# Tuning a minibinder against GreB

The site on GreB, a bacterial transcription elongation factor, poses a mixed chemical problem. Hydrophobic side chains lie among acidic and basic ones, across strands, loops and short helical stretches. A binder must cover the greasy parts without leaving polar groups cut off from water and unpartnered.

Target sequence: MSRDVRNSEEAPEENDALQLEGGEEEEEEKSSSGHRRYLTRSGAERMHKELLRLLNEERPKVTAEVSAAAAQGDRSENAEYIYGKKRLREIDRRIRFLQKRLDTATIVTPSEQPDPSRVYFGATVTLEDEDEARVTYQIVGSDEIDTAGGRISVESPIAKALLRKKVGDTVEVHRPRGEIEYTLVQIRYL

Starting binder: MSSQDQVFREIARPQERYPEHPSEDEYEELFEEFLSIFGFDGDDPAVRAEARREFDAFLRRRFRR

Computed backbone of the complex, before any changes:
Amino acid sequence: MSRDVRNSEEAPEENDALQLEGGEEEEEEKSSSGHRRYLTRSGAERMHKELLRLLNEERPKVTAEVSAAAAQGDRSENAEYIYGKKRLREIDRRIRFLQKRLDTATIVTPSEQPDPSRVYFGATVTLEDEDEARVTYQIVGSDEIDTAGGRISVESPIAKALLRKKVGDTVEVHRPRGEIEYTLVQIRYL
Amino acid sequence: MSSQDQVFREIARPQERYPEHPSEDEYEELFEEFLSIFGFDGDDPAVRAEARREFDAFLRRRFRR
């Protein structure tokens, strides 16, 4: 139907899974899209563990190494001192990144999804192409992409096309290699 | 192991569509598709560089099954 603009029943203020803006916090780095950042509970737990490891293990270790190197005289020519200070800056940058993302993210536990009949953030979806080949992805936050585990960003074209769909729906996804049509054959929240 | 990880282990993954030794042109086309599928920000050079390392690892993973 047309205009697609007036007052469509399908495009209401669809919720977080649909909202790609609404940045209450500072937008971040030239992120032209990540206005609302979501993390799965498991993704947030992994980031938190990394933060604790950096704070409690890695940073103290490198600090001690820098101190030991500093005791060796001319610091400006000590390769261990220079390298250690560089490593500390990298650690501190990573710590700040993790703290900020954990502070500003909306954390979603997929198994608590109230409407599991439709695709929302955190869904695990199985798709079937025209050749009946199947692929399974989990829709996650952009900070928790996992290529080995099939975790795709909610901001990816395929994830966007899937939002709000039900089993049996078809979606057409535009990829660099051309368009492909998938049928959604299973939705799970795990 | 979580239920999520079990599901991923039991279902075929994207690797079934990638050639073992893509030509240089095929590699770049597949890399762009890889960026798109997973949702990496391909306009950020630092993100592209890291994603390229991820893509190389992804290609190797498909053949270690």

All structures and binding changes here come from computational prediction, with nothing measured at the bench.

The binder has 65 residues, so every residue numbered above 100 belongs to the target. Initially, helix 1 lies against the strand around target Thr136, helix 2 reaches from Arg177 to Ile145, and helix 3 meets Thr147 and Ala148. Each round applies its swaps to the incumbent, the best design so far.

## Round 1: Ala12 to Ser, Glu54 to Gln

This pair comes out ahead in the prediction and is carried forward. On helix 3, Gln54 keeps glutamate's hydrogen bond to target Thr147 without the charge. On helix 1, residue 12 goes from grazing Val135 to grazing Arg177. The pose shifts, and binder Arg9 gains a salt bridge to Asp131, so the benefit may lie in repositioning.

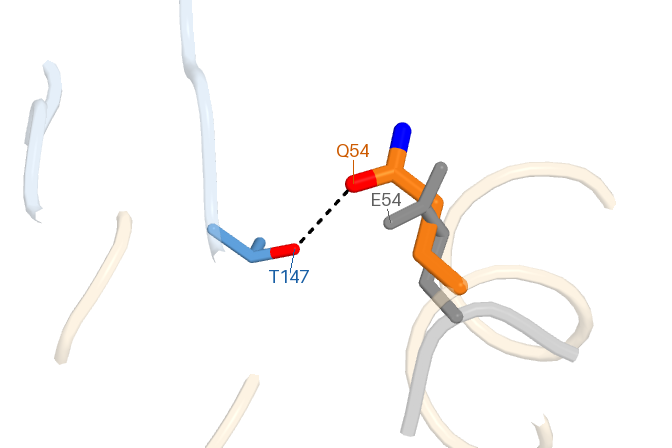
Glu54 to Gln beside target Thr147, with the old side chain gray, the new one orange and target residues blue. Dashes in these pictures mark polar contacts in a single prediction; the description keeps to bonds found in a majority of the models.

## Round 2: Gln6 to Asp, Arg13 to Phe, Phe38 to Met

Predicted affinity is far lower, and the incumbent stays. The shorter Asp6 loses glutamine's hydrogen bonds to the backbone of target Arg134 and Thr136, while Phe13 gives up a salt bridge to Asp129. Met38 keeps the ring's partners, though a flexible chain may fill that space less well.

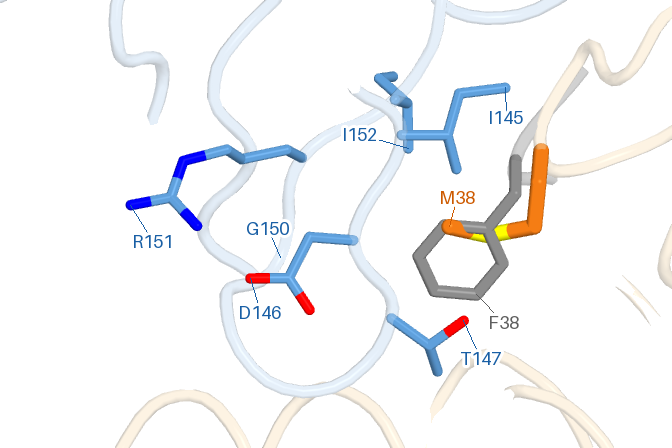
Phe38 to Met among target Ile145, Thr147 and Ile152.

## Round 3: Arg9 to Val, Glu10 to Lys, Gln15 to Asp

The variant comes out behind in the prediction and is dropped. Val9 trades the salt bridge to target Asp131 for packing against Arg134 and Val135. Lys10 loses glutamate's links to Arg175 and Tyr182, perhaps because the arginine repels it. Loop residue 15 has only a glancing contact to lose.

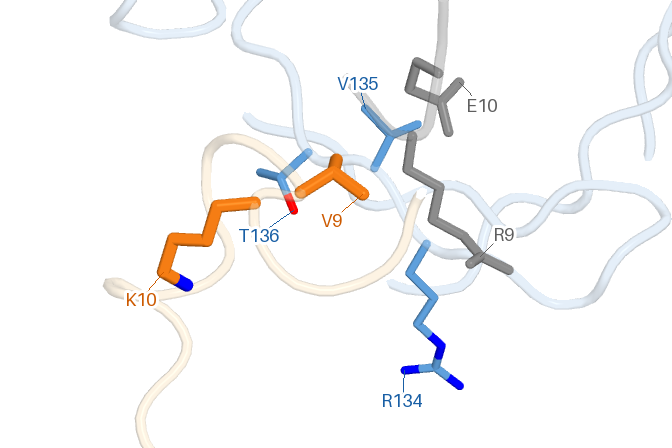
Glu10 to Lys and Arg9 to Val near target Arg134, Val135 and Thr136, with the old binder laid onto the new pose.

## Round 4: Arg13 to Gly, Phe40 to Tyr

Predicted affinity is higher, making this the incumbent. In the loop after helix 2, Tyr40 covers target Ile145 and Thr147 as phenylalanine does. Gly13 gives up the salt bridge to Asp129, which is evidently dispensable, while binder Glu33 regains one with Arg177. Glycine may let its loop settle, but the swaps cannot be credited separately.

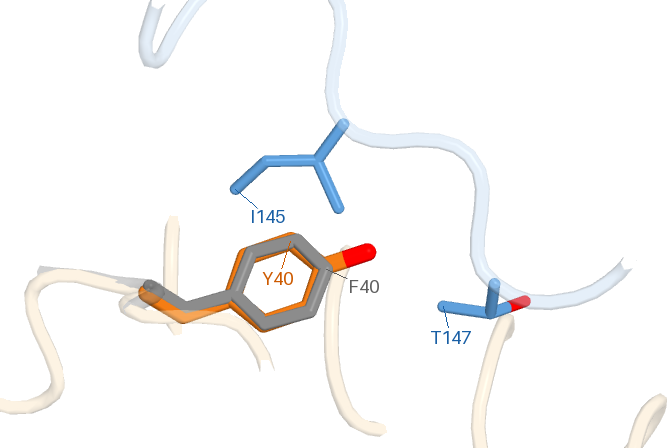
Phe40 to Tyr beside target Ile145 and Thr147.

## Round 5: Ser3 to Gln, Val7 to Ile, Glu10 to Gln

These helix 1 swaps come out ahead in the prediction, and all are kept. The longer Gln3 hydrogen-bonds to the backbone of target Thr136, and Ile7 rests against Tyr137, which valine scarcely reaches. Glu10 pairs with Arg175 but sits near the like-charged Asp129. Neutral Gln10 can both donate and accept hydrogen bonds, and it links to Asp129, Arg175 and Tyr182, plausibly relieving that repulsion.

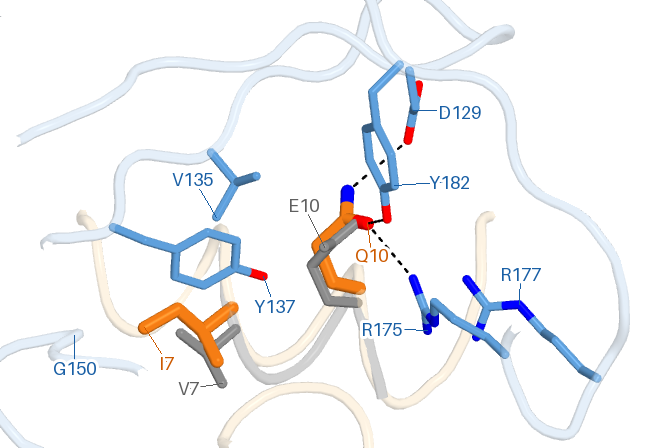
Glu10 to Gln and Val7 to Ile with target Asp129, Tyr137, Arg175 and Tyr182.

## Round 6: Ile11 to Ala, Asp41 to Asn

Here predicted affinity is far lower, so neither swap is kept. Residue 11 loses its backbone hydrogen bond to target Arg177, and binder Gln4 and Gln6 lose bonds to the target backbone. Residue 41 has no steady contact in either form. Isoleucine's bulk may help position helix 1.

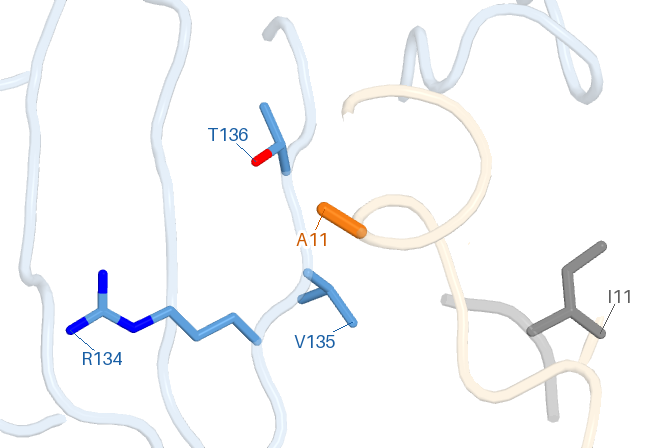
Ile11 to Ala near target Arg134, Val135 and Thr136, with the old binder laid onto the new pose.

## Round 7: Phe8 to Tyr, Ser36 to Phe

The pair comes out about level in the prediction, leaving the incumbent in place. Neither ring at position 8 engages the target steadily. On helix 2, Phe36 extends serine's contact with target Pro176 to a patch including Pro157, Ile158 and Val173. Binder Glu33 loses its salt bridge to Arg175, however, which may offset the added packing.

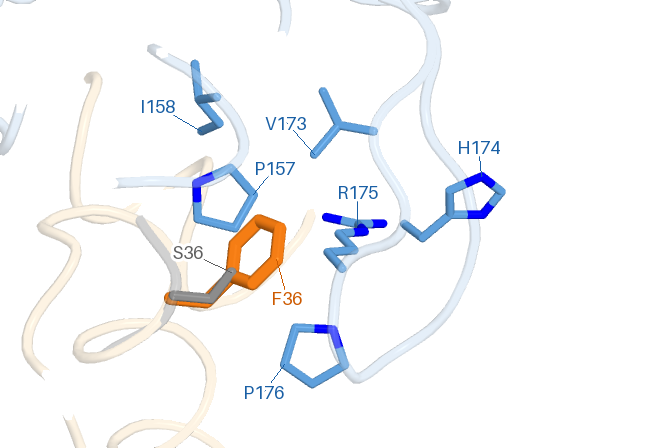
Ser36 to Phe beside target Pro157, Ile158, Val173 and Pro176.

## Round 8: Ile11 to Ala, Ser36 to Phe

This combination falls far behind in the prediction and is discarded. Phe36 finds the same patch, but Ala11 again loses the backbone bond to target Arg177, and binder Gln6 lets go of its strand. Since Phe36 is tolerated in round 7, Ala11 is the likelier cause.

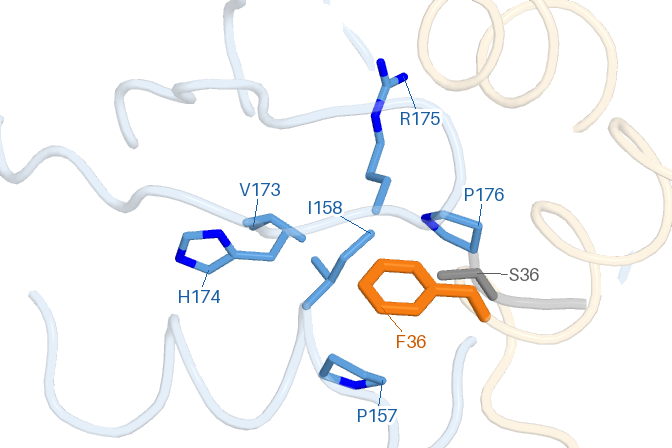
Ser36 to Phe with target Pro157, Ile158 and Val173 through Pro176.

## Round 9: Gln15 to Tyr, Tyr18 to Pro, Leu30 to Ile

Predicted affinity is lower, and the incumbent holds. Loop residues 15 and 18 have no steady target contact before or after, and Ile30 on helix 2 merely brushes Arg177. The contacts do not explain this result.

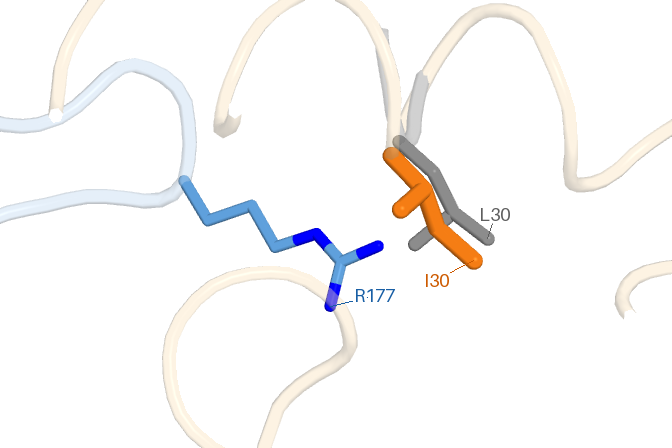
Leu30 to Ile near target Arg177.

## Round 10: Gln10 to Leu, Phe58 to Leu

The leucine variant comes out far behind in the prediction and is set aside. Leu10 lies against target Tyr137 and Tyr182, but its hydrocarbon side chain cannot replace glutamine's hydrogen bonds, probably a costly loss in so polar a spot. On helix 3, Leu58 loses a faint contact with Thr147.

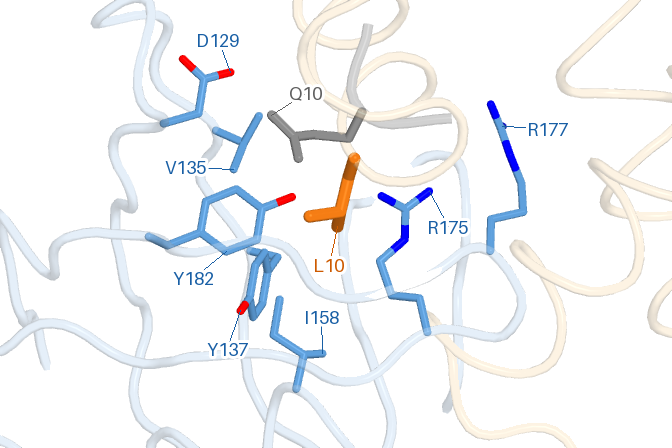
Gln10 to Leu among target Asp129, Tyr137, Arg175 and Tyr182.

## Round 11: Glu33 to Phe, Ile37 to Trp

With these helix 2 swaps, predicted affinity is far lower, and neither is retained. Phe33 still touches target Pro176 but forfeits the salt bridge to Arg175 and the hydrogen bond to Arg177's backbone. Trp37 hydrogen-bonds to Tyr137, where isoleucine simply packs, and reaches Ile158 and Val173. Helix 1 loses some contacts, suggesting that the bulk disturbs the fit.

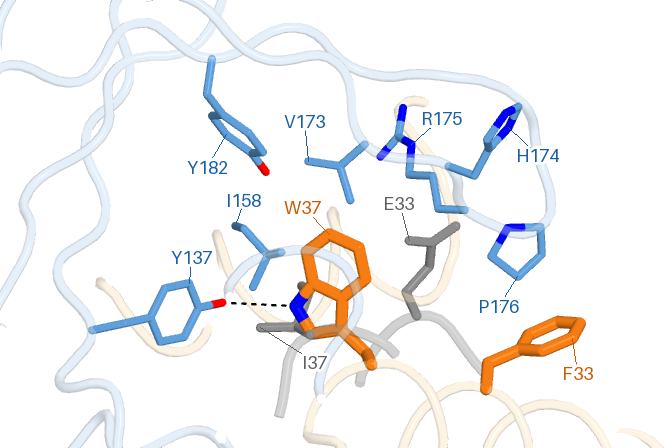
Ile37 to Trp and Glu33 to Phe with target Tyr137, Ile158, Arg175 and Pro176.

## Round 12: Ile37 to Met, Arg61 to Val

The prediction puts this pair far behind, so the incumbent stays. Met37 keeps contact with target Tyr137 but loses Arg175. On helix 3, the short, nonpolar Val61 loses arginine's hydrogen bond to Thr147 and its packing against Ala148. Either swap could be responsible.

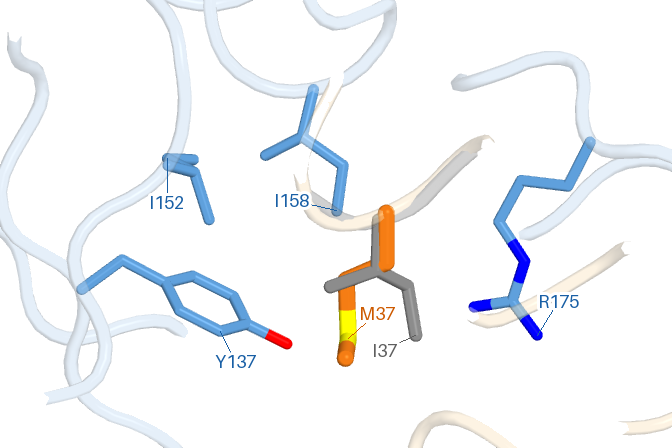
Ile37 to Met among target Tyr137, Ile152, Ile158 and Arg175.

## Round 13: Gly39 to Tyr, Tyr40 to Thr

Predicted affinity is lower for this loop variant, which is dropped. Tyr39 turns glycine's light contacts into packing against target Ile145 and a backbone bond with Ser156. Thr40, however, leaves Ile145 and Thr147. A ring at 39 apparently does not substitute for one at 40.

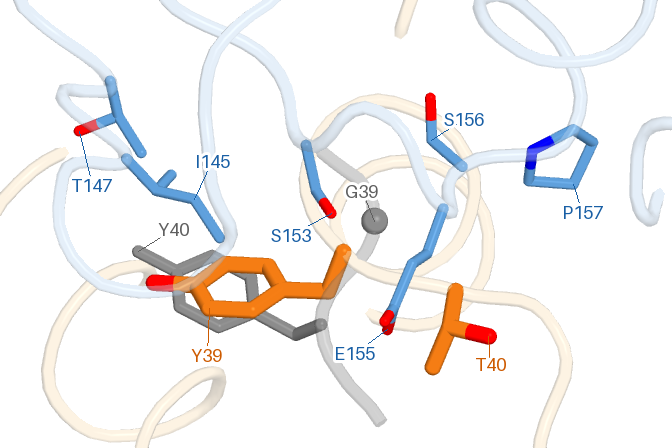
Gly39 to Tyr and Tyr40 to Thr near target Ile145, Thr147 and Ser156.

## Round 14: Ile11 to Ala, Gln15 to Tyr, Ser36 to Phe

The trio comes out far behind in the prediction and is not kept. Phe36 again spreads toward target Pro157, and residue 15 stays off the interface. The pose shifts: Ala11 meets Tyr137 instead of Arg177, and binder Gln3 and Gln4 lose bonds to the target backbone. This again suggests that Ile11 helps seat helix 1.

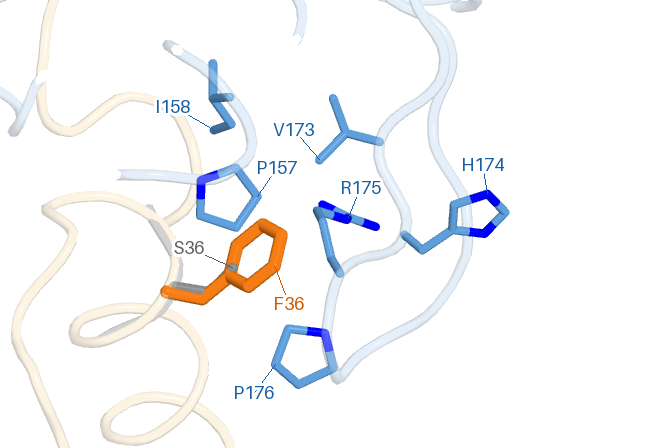
Ser36 to Phe near target Pro157, Val173, His174 and Pro176.

## Round 15: Glu32 to Leu, Glu33 to Trp, Tyr40 to Phe

Predicted affinity is far lower, and the incumbent is unchanged. Leu32 loses contact with target Pro176. Trp33 lies along Val173 through Pro176 but, like phenylalanine earlier, cannot form a salt bridge with Arg175. Phe40 keeps tyrosine's partners, so suspicion falls mainly on replacing the glutamates.

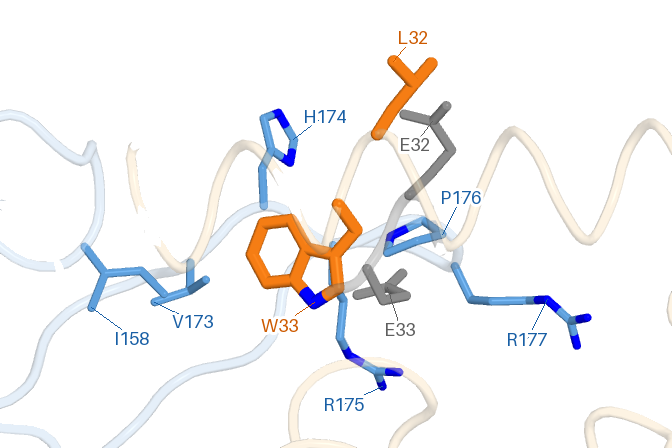
Glu33 to Trp and Glu32 to Leu beside target Val173 through Arg177.

## Round 16: Gln4 to Tyr, Phe58 to Thr

This pair comes out behind in the prediction and is dropped. Tyr4 loses glutamine's hydrogen bonds to the backbone of target Thr147 and Ala148, perhaps because a rigid ring cannot follow the amide's path. Thr58 loses a slight contact with Thr147 and might also support the binder's fold less well.

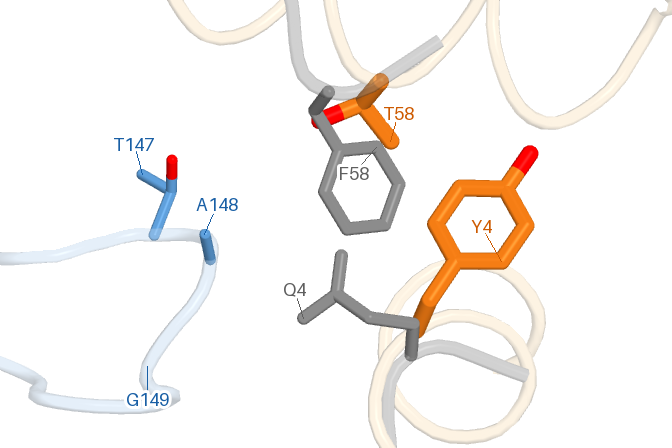
Gln4 to Tyr and Phe58 to Thr near target Thr147, Ala148 and Gly149.

## The resulting design

The best design is the one from round 5, far ahead of the start in the prediction and with a confidently modelled interface. It carries Ser3 to Gln, Val7 to Ile, Glu10 to Gln, Ala12 to Ser, Arg13 to Gly, Phe40 to Tyr and Glu54 to Gln.

Final binder: MSQQDQIFRQISGPQERYPEHPSEDEYEELFEEFLSIFGYDGDDPAVRAEARRQFDAFLRRRFRR

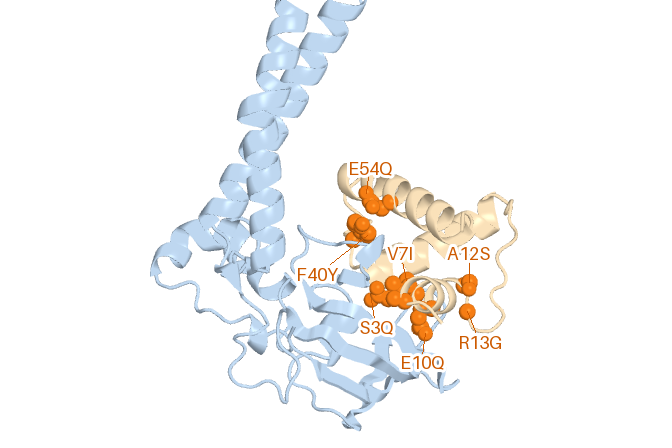
The final complex, with the target pale blue, the binder pale orange and side chains that differ from the start as orange spheres.

## What GreB wants from a binder

Because every round combines swaps, preferences at single positions are inferences. On helix 1, the predictions favor glutamines at 3, 4 and 6 to bond with the target backbone, and a neutral amide at 10 between Asp129 and Arg175. Isoleucine suits position 7, against Tyr137, and position 11.

Elsewhere they favor glutamate at 33 for target Arg175, isoleucine at 37 for Tyr137, aromatic rings at 38 and 40 over Ile145 and Thr147, and arginine at 61 to reach Thr147.

They argue against alanine at 11, lysine or leucine at 10, and aromatic rings at 33. Extra hydrophobic coverage brings no predicted gain here when it comes at the expense of the polar contacts.